User: The target is a STAS domain-containing protein from Alteromonadales: MINLANAQAHKIVSLPNDFSGFAVDGFKDEFEGLVDTDTDFIILDFSKTEFIDSSGIGAVVFLYKRIEKKSHKLSLLNVTGQPFKLMNLLRVDKTIPFIDSI

The starting design is a nanobody: EVQLVESGGGLVQPGGSLRLSCAASGFTFSEYVMSWVRQAPGKGLEWVADISHDGGEIYYVDSVKGRFTISRDNAKKSLYLQMNSLRAEDTAVYYCARLEFDPEEVELTPHRGQGTLVTVSS

Predicted starting complex, target first:
């Protein structure tokens, strides 16, 4: 198997500790940029994220939908704790890939 | 047929309280995440609160934290919203909703009832 990590570009965006309410609004422009990027592989890094609410999940789902329409890939890296629990209850993890490493 | 019927809305002064109720039928209520969502005049839908199937996970929008309490009674197939310290900006139609991620449309959507109007005005 060829190791494509060295041959493929990816874009990583780190989410804040609390990805709800006001914080979600603050990422609106960055998410628009991710849809328009030339990079095929986009990653939202949840390493620092301890809390997400329905607005945050909605934003991630909407981003995923738009990225997939462009035949690019979105994955969620290091989803644990409360963000994992809520997204799993809603079965979001059955559609949006959760990964532990790039 | 899935039915969600909200009640308990009305006219209340700022600082007052209301308790909303929702009767569910046509699905296995105890298996679903339930939500209250609201729509203020001329605005889109806003998620207010979520409660997991067993009541162990509860989430609120920041604007209602400390004032509103979501609860459920799975035996009665009922969802509740206790609203205290009401403000004019809480004026909205409140909907009981079955919160559902739709993998075909790739959307997080509420399956909601007809709603109950809450008006907060002096």
């Amino acid at each position: 198997m060829i190791n494509l990590a060295n041959a493929q570009a990816h874009k990583i965006v780190s989410l804040p500790n609390d990805f709800s309410g006001f914080a979600v609004d603050g990422f609106k422009d960055e998410f628009e940029g991710l849809v328009d990027t030339d990079t095929d592989f986009i990653i939202l890094d949840f390493s620092k994220t301890e809390f997400i609410d329905s607005s945050g999940i909605g934003a991630v789902v909407f981003l995923y939908k738009r990225i997939e329409k462009k035949s690019h890939k979105l994955s969620l890296l290091n989803v644990t704790g409360q963000p994992f629990k809520l997204m799993n209850l809603l079965r979001v993890d059955k559609t949006i890939p959760f990964i532990d490493s790039i | 047929e899935v039915q969600l019927v909200e009640s308990g809305g009305g006219l209340v002064q700022p600082g007052g309280s209301l308790r909303l109720s929702c009767a569910a039928s046509g699905f296995t209520f105890s298996e679903y995440v339930m939500s209250w969502v609201r729509q203020a005049p001329g605005k889109g839908l806003e998620w207010v609160a979520d409660i997991s199937h067993d009541g162990g996970e509860i989430y609120y929008v920041d604007s209602v934290k400390g004032r509103f309490t979501i609860s459920r009674d799975n035996a009665k197939k009922s969802l509740y919203l206790q609203m205290n310290s009401l403000r004019a900006e809480d004026t909205a139609v409140y909907y009981c909703a079955r919160l559902e991620f739709d993998p075909e449309e790739v959307e997080l959507t509420p399956h909601r009832g007809q709603g109950t109007l809450v008006t907060v005005s002096s």

How does it sit on the target?

Model: Every structure and binding outcome here is a prediction from a modelled interface, with nothing measured. Numbering is sequential along each chain.

The nanobody's CDR3 lays F101 against target V61, V92 and T95, L99 against target L90, and L108 against target I57. Its V106 rests on target Y64 and K65, and that lysine also forms a backbone hydrogen bond with binder E105 and a salt bridge with binder E107. Elsewhere, binder V33 meets target L90, binder W47 and D50 meet target S54, and binder Y59 covers target F51, Q82 and L86.

User: What do P103Q and E107D do in the binder's CDR3?

Model: The modelled interface deteriorates, so the start remains the working design. P103 grazes target T95 and E107 pairs with target K65, but the mutant cannot be placed reliably. A looser loop or a shorter acidic side chain could be responsible.

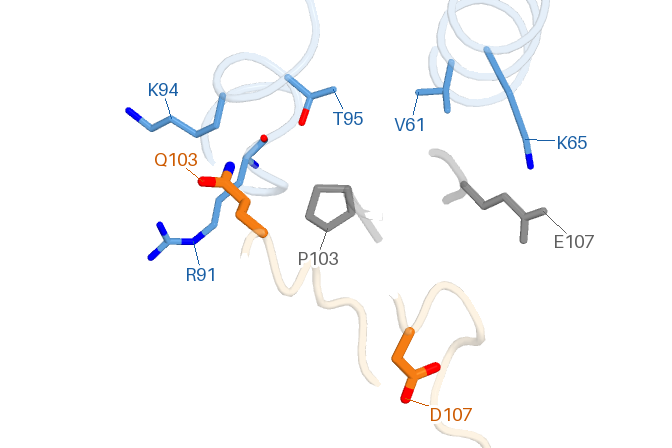
P103Q and E107D overlaid on the earlier pose near target K65 and T95, with old side chains gray, new ones orange and target residues blue. Throughout, dashed lines are the polar contacts of just the one model drawn; the discussion ignores those that don't recur across predictions.

User: And E100S, in the same loop?

Model: It is predicted to be beneficial and enters the working design. Neither glutamate nor serine keeps a lasting contact with the target, but binder Y59 gains packing against target L89, suggesting an indirect effect.

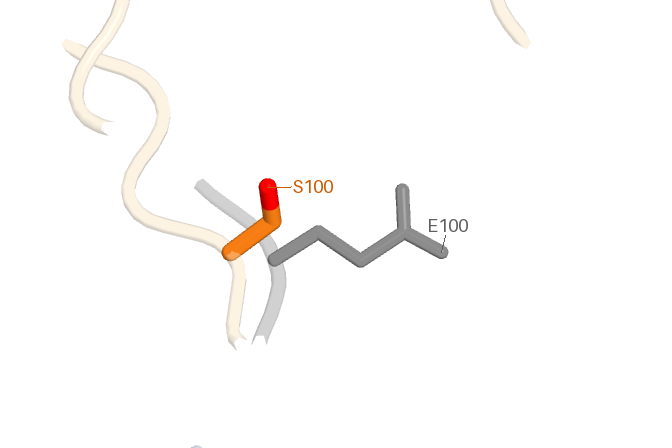
E100S, with no target residue close enough to draw.

User: What about V33I in CDR1 with L99I in CDR3?

Model: The pair is predicted to be neutral and is not kept. Position 33, now against target L89, also reaches L90 as isoleucine, while position 99 retains target S54 and L90. These sites appear to tolerate modest changes in aliphatic shape.

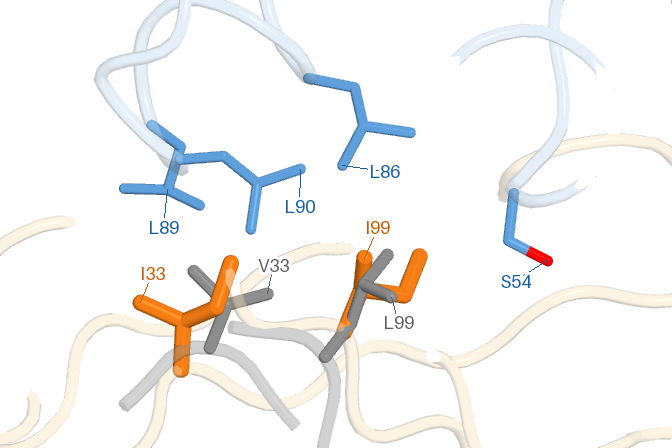
V33I and L99I beside target S54, L86, L89 and L90.

User: How does F101I with P103N fare?

Model: This mutant is far less likely to bind, by the model, and is set aside. F101 lies against target V61, V92 and T95, with P103 brushing the last of these. No dependable pose emerges after the replacements, so lost aromatic packing is only a plausible explanation.

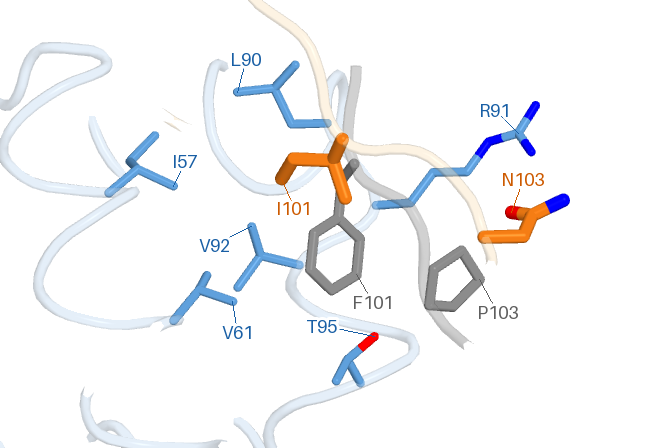
F101I and P103N near target V61, L90, V92 and T95.

User: And Y59W in CDR2 with F101V?

Model: The modelled interface deteriorates sharply, and the working design stands. Y59 currently leans on target K85 and L89, and F101 on the patch around target V61. One side chain grows and the other shrinks, but the mutant's placement is too uncertain to show which matters.

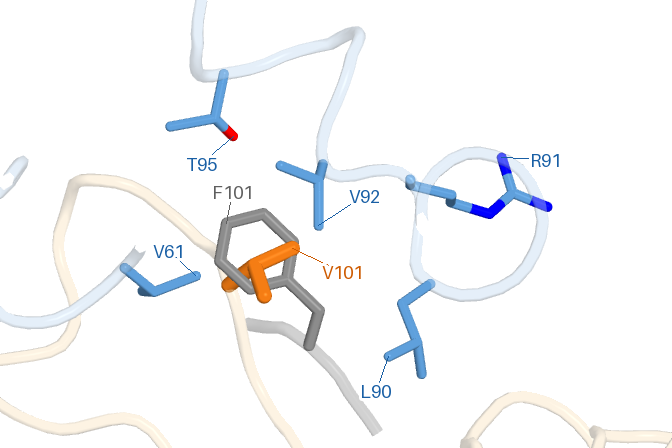
F101V with target V61, L90, R91, V92 and T95.

User: What happens with V33M and F101T?

Model: Together they are predicted to be strongly deleterious, and both are dropped. V33 meets target L89 and F101 the largely nonpolar patch around target V61 and V92, whereas the mutant has no trustworthy pose. Small, polar threonine probably suits that patch poorly, though the longer methionine may contribute.

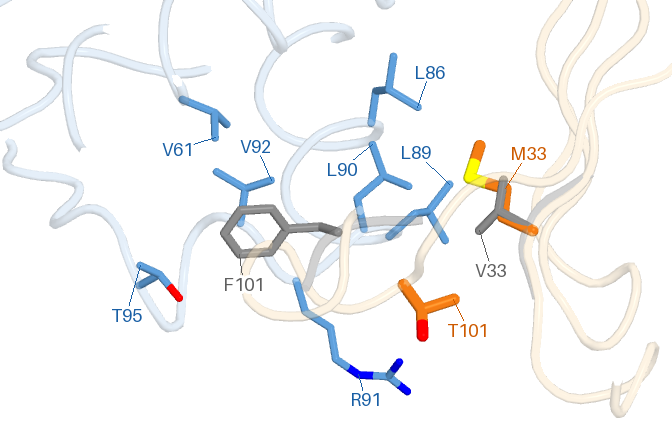
F101T and V33M overlaid on the earlier pose near target V61, L89, L90 and V92.

User: What about I58K in CDR2 and P110V in CDR3?

Model: The modelled interface improves, and both are carried forward. Position 58 has no persistent target contact either way, while V110 just brushes target S54, which the proline does not. So light a touch does not explain the gain, and neither replacement can be credited alone.

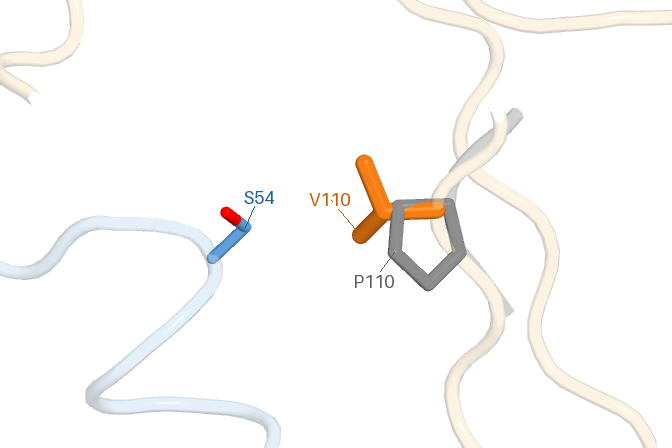
P110V beside target S54.

User: How does V106W do in CDR3?

Model: The mutant is expected to be a much weaker binder, so valine stays. Tryptophan keeps valine's contacts with target Y64 and K65 and extends to E68. The large ring may be hard to accommodate against this helix, even though it touches more of it.

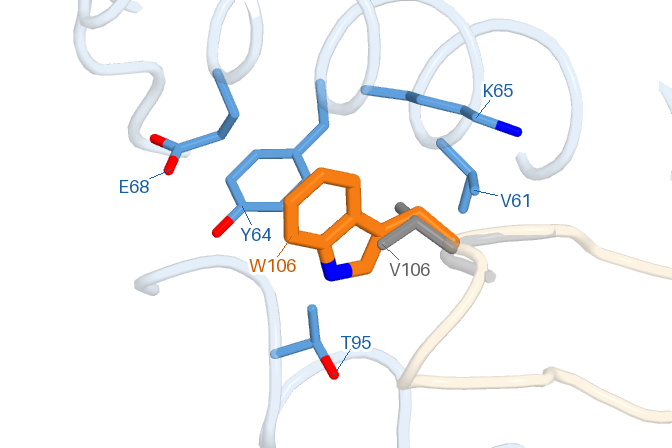
V106W with target V61, Y64, K65, E68 and T95.

User: And S52V in CDR2 with E105W in CDR3?

Model: Binding becomes far less likely, by the model, and neither is kept. Position 52 still meets target L89, and the backbone hydrogen bond between position 105 and target K65 survives, but binder D50 loses target L86. CDR2 may shift, or removing a negative charge near the lysine may be costly.

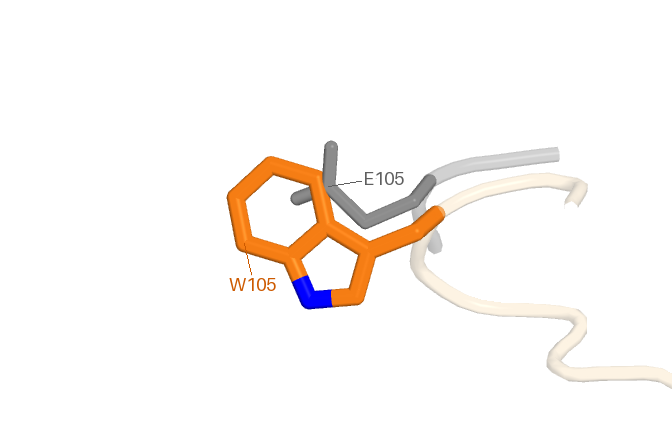
E105W, with no target residue within drawing range.

User: What do E31K in CDR1 and V106I do?

Model: The modelled interface is essentially unchanged, so the working design stays. Position 31 makes no sustained contact with either charge. Isoleucine at 106 rests on target Y64 and K65 as valine does, consistent with a conservative exchange.

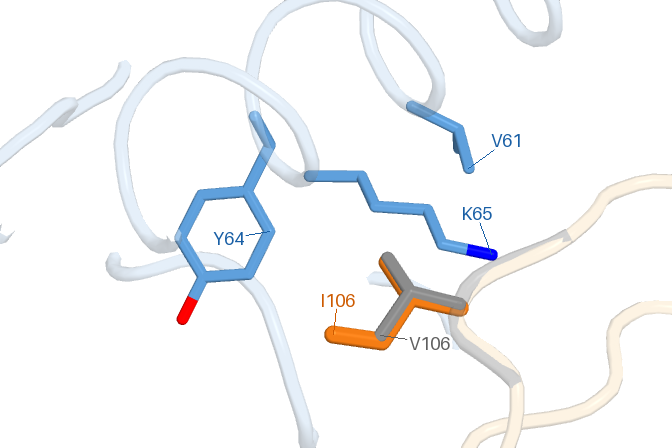
V106I against target V61, Y64 and K65.

User: What about S52E with E105Y?

Model: This pair is predicted to be highly deleterious and is discarded. The contact with target L89 and the backbone bond with target K65 persist. Binder E57 gains target K85, but binder D50 again loses target L86. Larger side chains at 52 may disturb that packing, although both such mutants also alter E105.

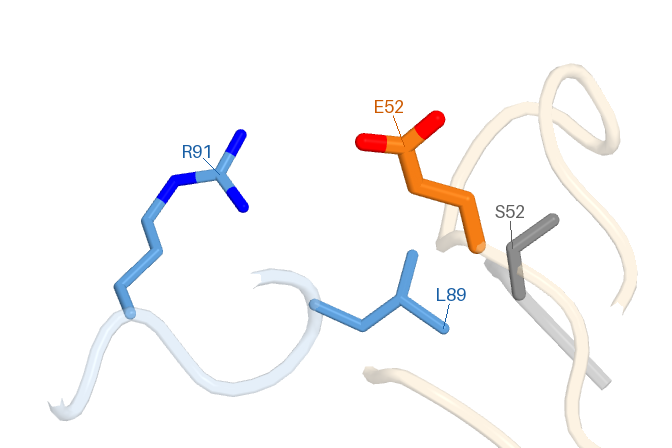
S52E near target L89 and R91.

User: And S100E together with V106I?

Model: The combination is predicted to be neutral, and S100 and V106 remain. The restored glutamate skims target L90, where serine has no stable contact, and I106 holds target Y64 and K65. Serine's earlier advantage may therefore depend on the surrounding sequence.

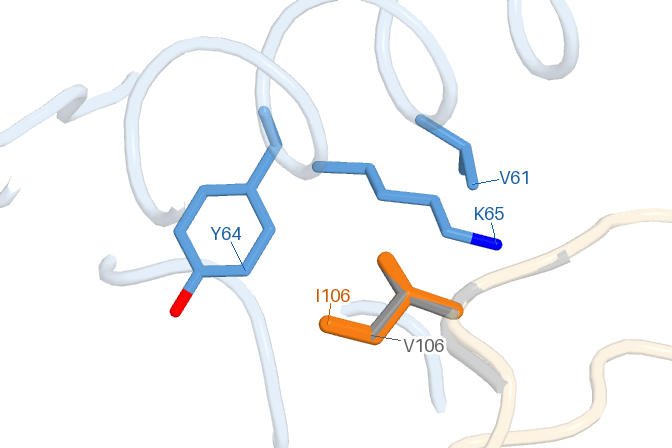
V106I alongside target V61, Y64 and K65.

User: How do F101Y and V106Q fare?

Model: A weaker binder is expected, so neither is adopted. Tyrosine keeps the phenylalanine's contacts, adds target L90 and R91, and hydrogen-bonds to target T95. Glutamine stays against target Y64 and K65. Both put polar groups where nonpolar side chains sat, and burying either could cost more than the new bond returns.

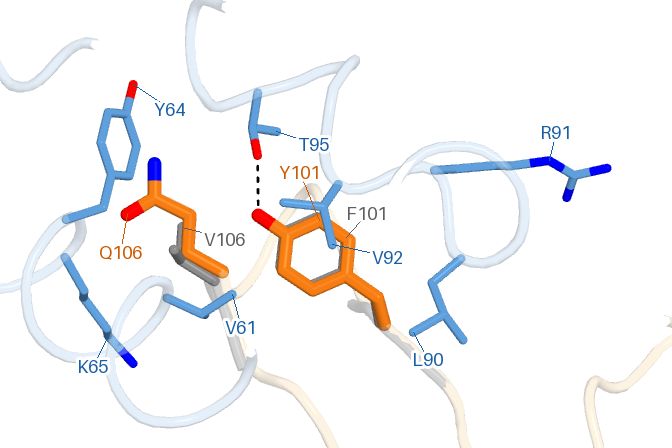
F101Y and V106Q among target V61, Y64, K65, L90, R91, V92 and T95.

User: What about H53Q in CDR2 with V106I?

Model: This mutant is more likely to bind, by the model, and becomes the working design. H53 has no regular partner, whereas Q53 hydrogen-bonds to the backbone of target L89. I106 preserves the packing on target Y64 and K65. The new bond is a plausible cause, given the neutral pairs containing V106I, but neither replacement appears alone.

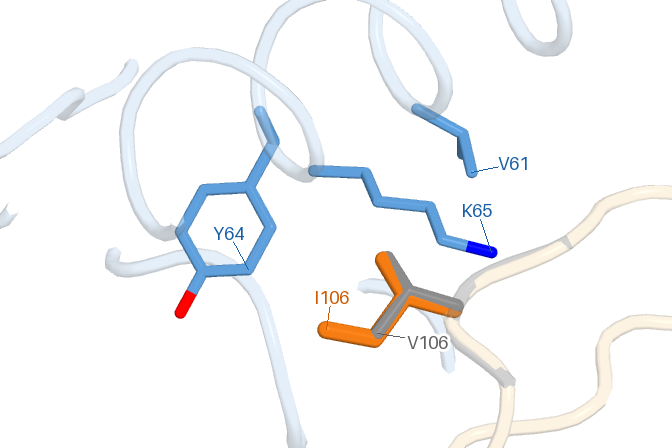
V106I next to target V61, Y64 and K65.

User: And D50N in CDR2 with L99Y?

Model: The modelled interface deteriorates greatly, and both are left out. D50 sits against target L86, while asparagine only grazes target L86 and L89. Tyrosine retains leucine's contacts with target S54 and L90, but binder S52 loses target L89. Either the lost charge or the added bulk might loosen CDR2's fit.

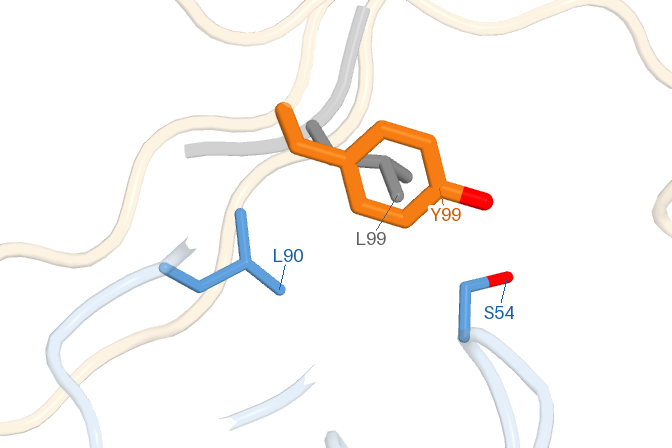
L99Y beside target S54 and L90.

User: What happens with I106E and V110L?

Model: They are predicted to be deleterious, leaving the working design as it is. E106 still meets target Y64 and K65, and binder E107 regains its salt bridge with that lysine, while L110 loses valine's light touch on target S54. A charge at a nonpolar packing position may be unfavorable, but the leucine could also matter.

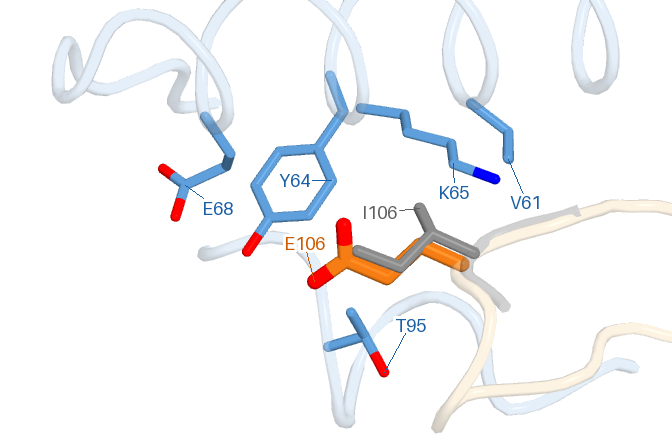
I106E with target V61, Y64, K65, E68 and T95.

User: And F101L by itself?

Model: It is expected to give a far weaker binder, so phenylalanine stays. F101 now spans target V61, L90, V92 and T95, whereas leucine reaches only V61 and V92. This single replacement suggests that hydrophobicity is insufficient here without the ring's breadth and shape.

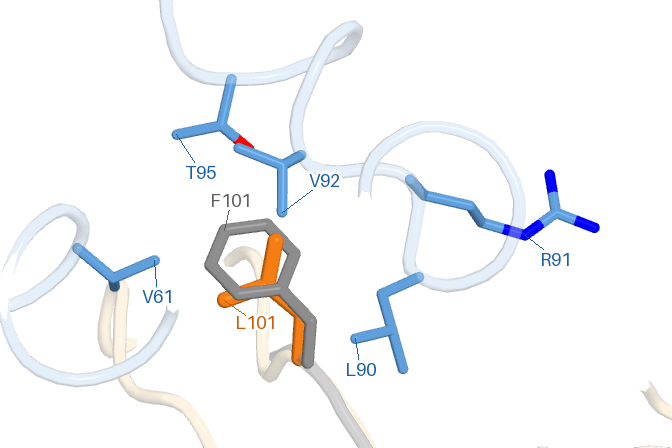
F101L against target V61, L90, R91, V92 and T95.

User: Which design comes out best, and what does this target want?

Model: The best carries H53Q, I58K, E100S, V106I and P110V: EVQLVESGGGLVQPGGSLRLSCAASGFTFSEYVMSWVRQAPGKGLEWVADISQDGGEKYYVDSVKGRFTISRDNAKKSLYLQMNSLRAEDTAVYYCARLSFDPEEIELTVHRGQGTLVTVSS

It is far more likely to bind than the start, by the model, though confidence in its predicted interface is moderate.

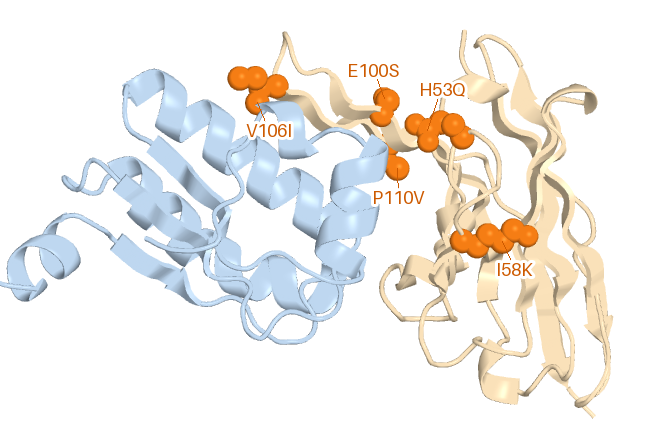
The whole final complex, with the target pale blue, the binder pale orange and side chains that differ from the start as orange spheres.

The predictions favor a largely nonpolar CDR3 face against the target's helices. The clearest preference is phenylalanine at binder 101, covering target V61, L90, V92 and T95. Binder 106 suits valine or isoleucine against target Y64 and K65. Aliphatic side chains at binder 33 and 99 cover the region around target L90, and binder L108 lies along target S54, I57 and G58.

Around that core, the favored design places binder W47 on target F51 and D53, and binder Y59 on target K85. It keeps binder D50 and S52 against target L86 and L89, with hydrogen bonds involving backbone atoms between binder Q53 and target L89 and between binder E105 and target K65.

The predictions disfavor smaller, nonaromatic side chains at binder 101 and tryptophan at 106. On the less certain evidence of paired replacements, they also disfavor polar side chains at 106, enlarging 52 while making 105 aromatic, and combining N50 with Y99.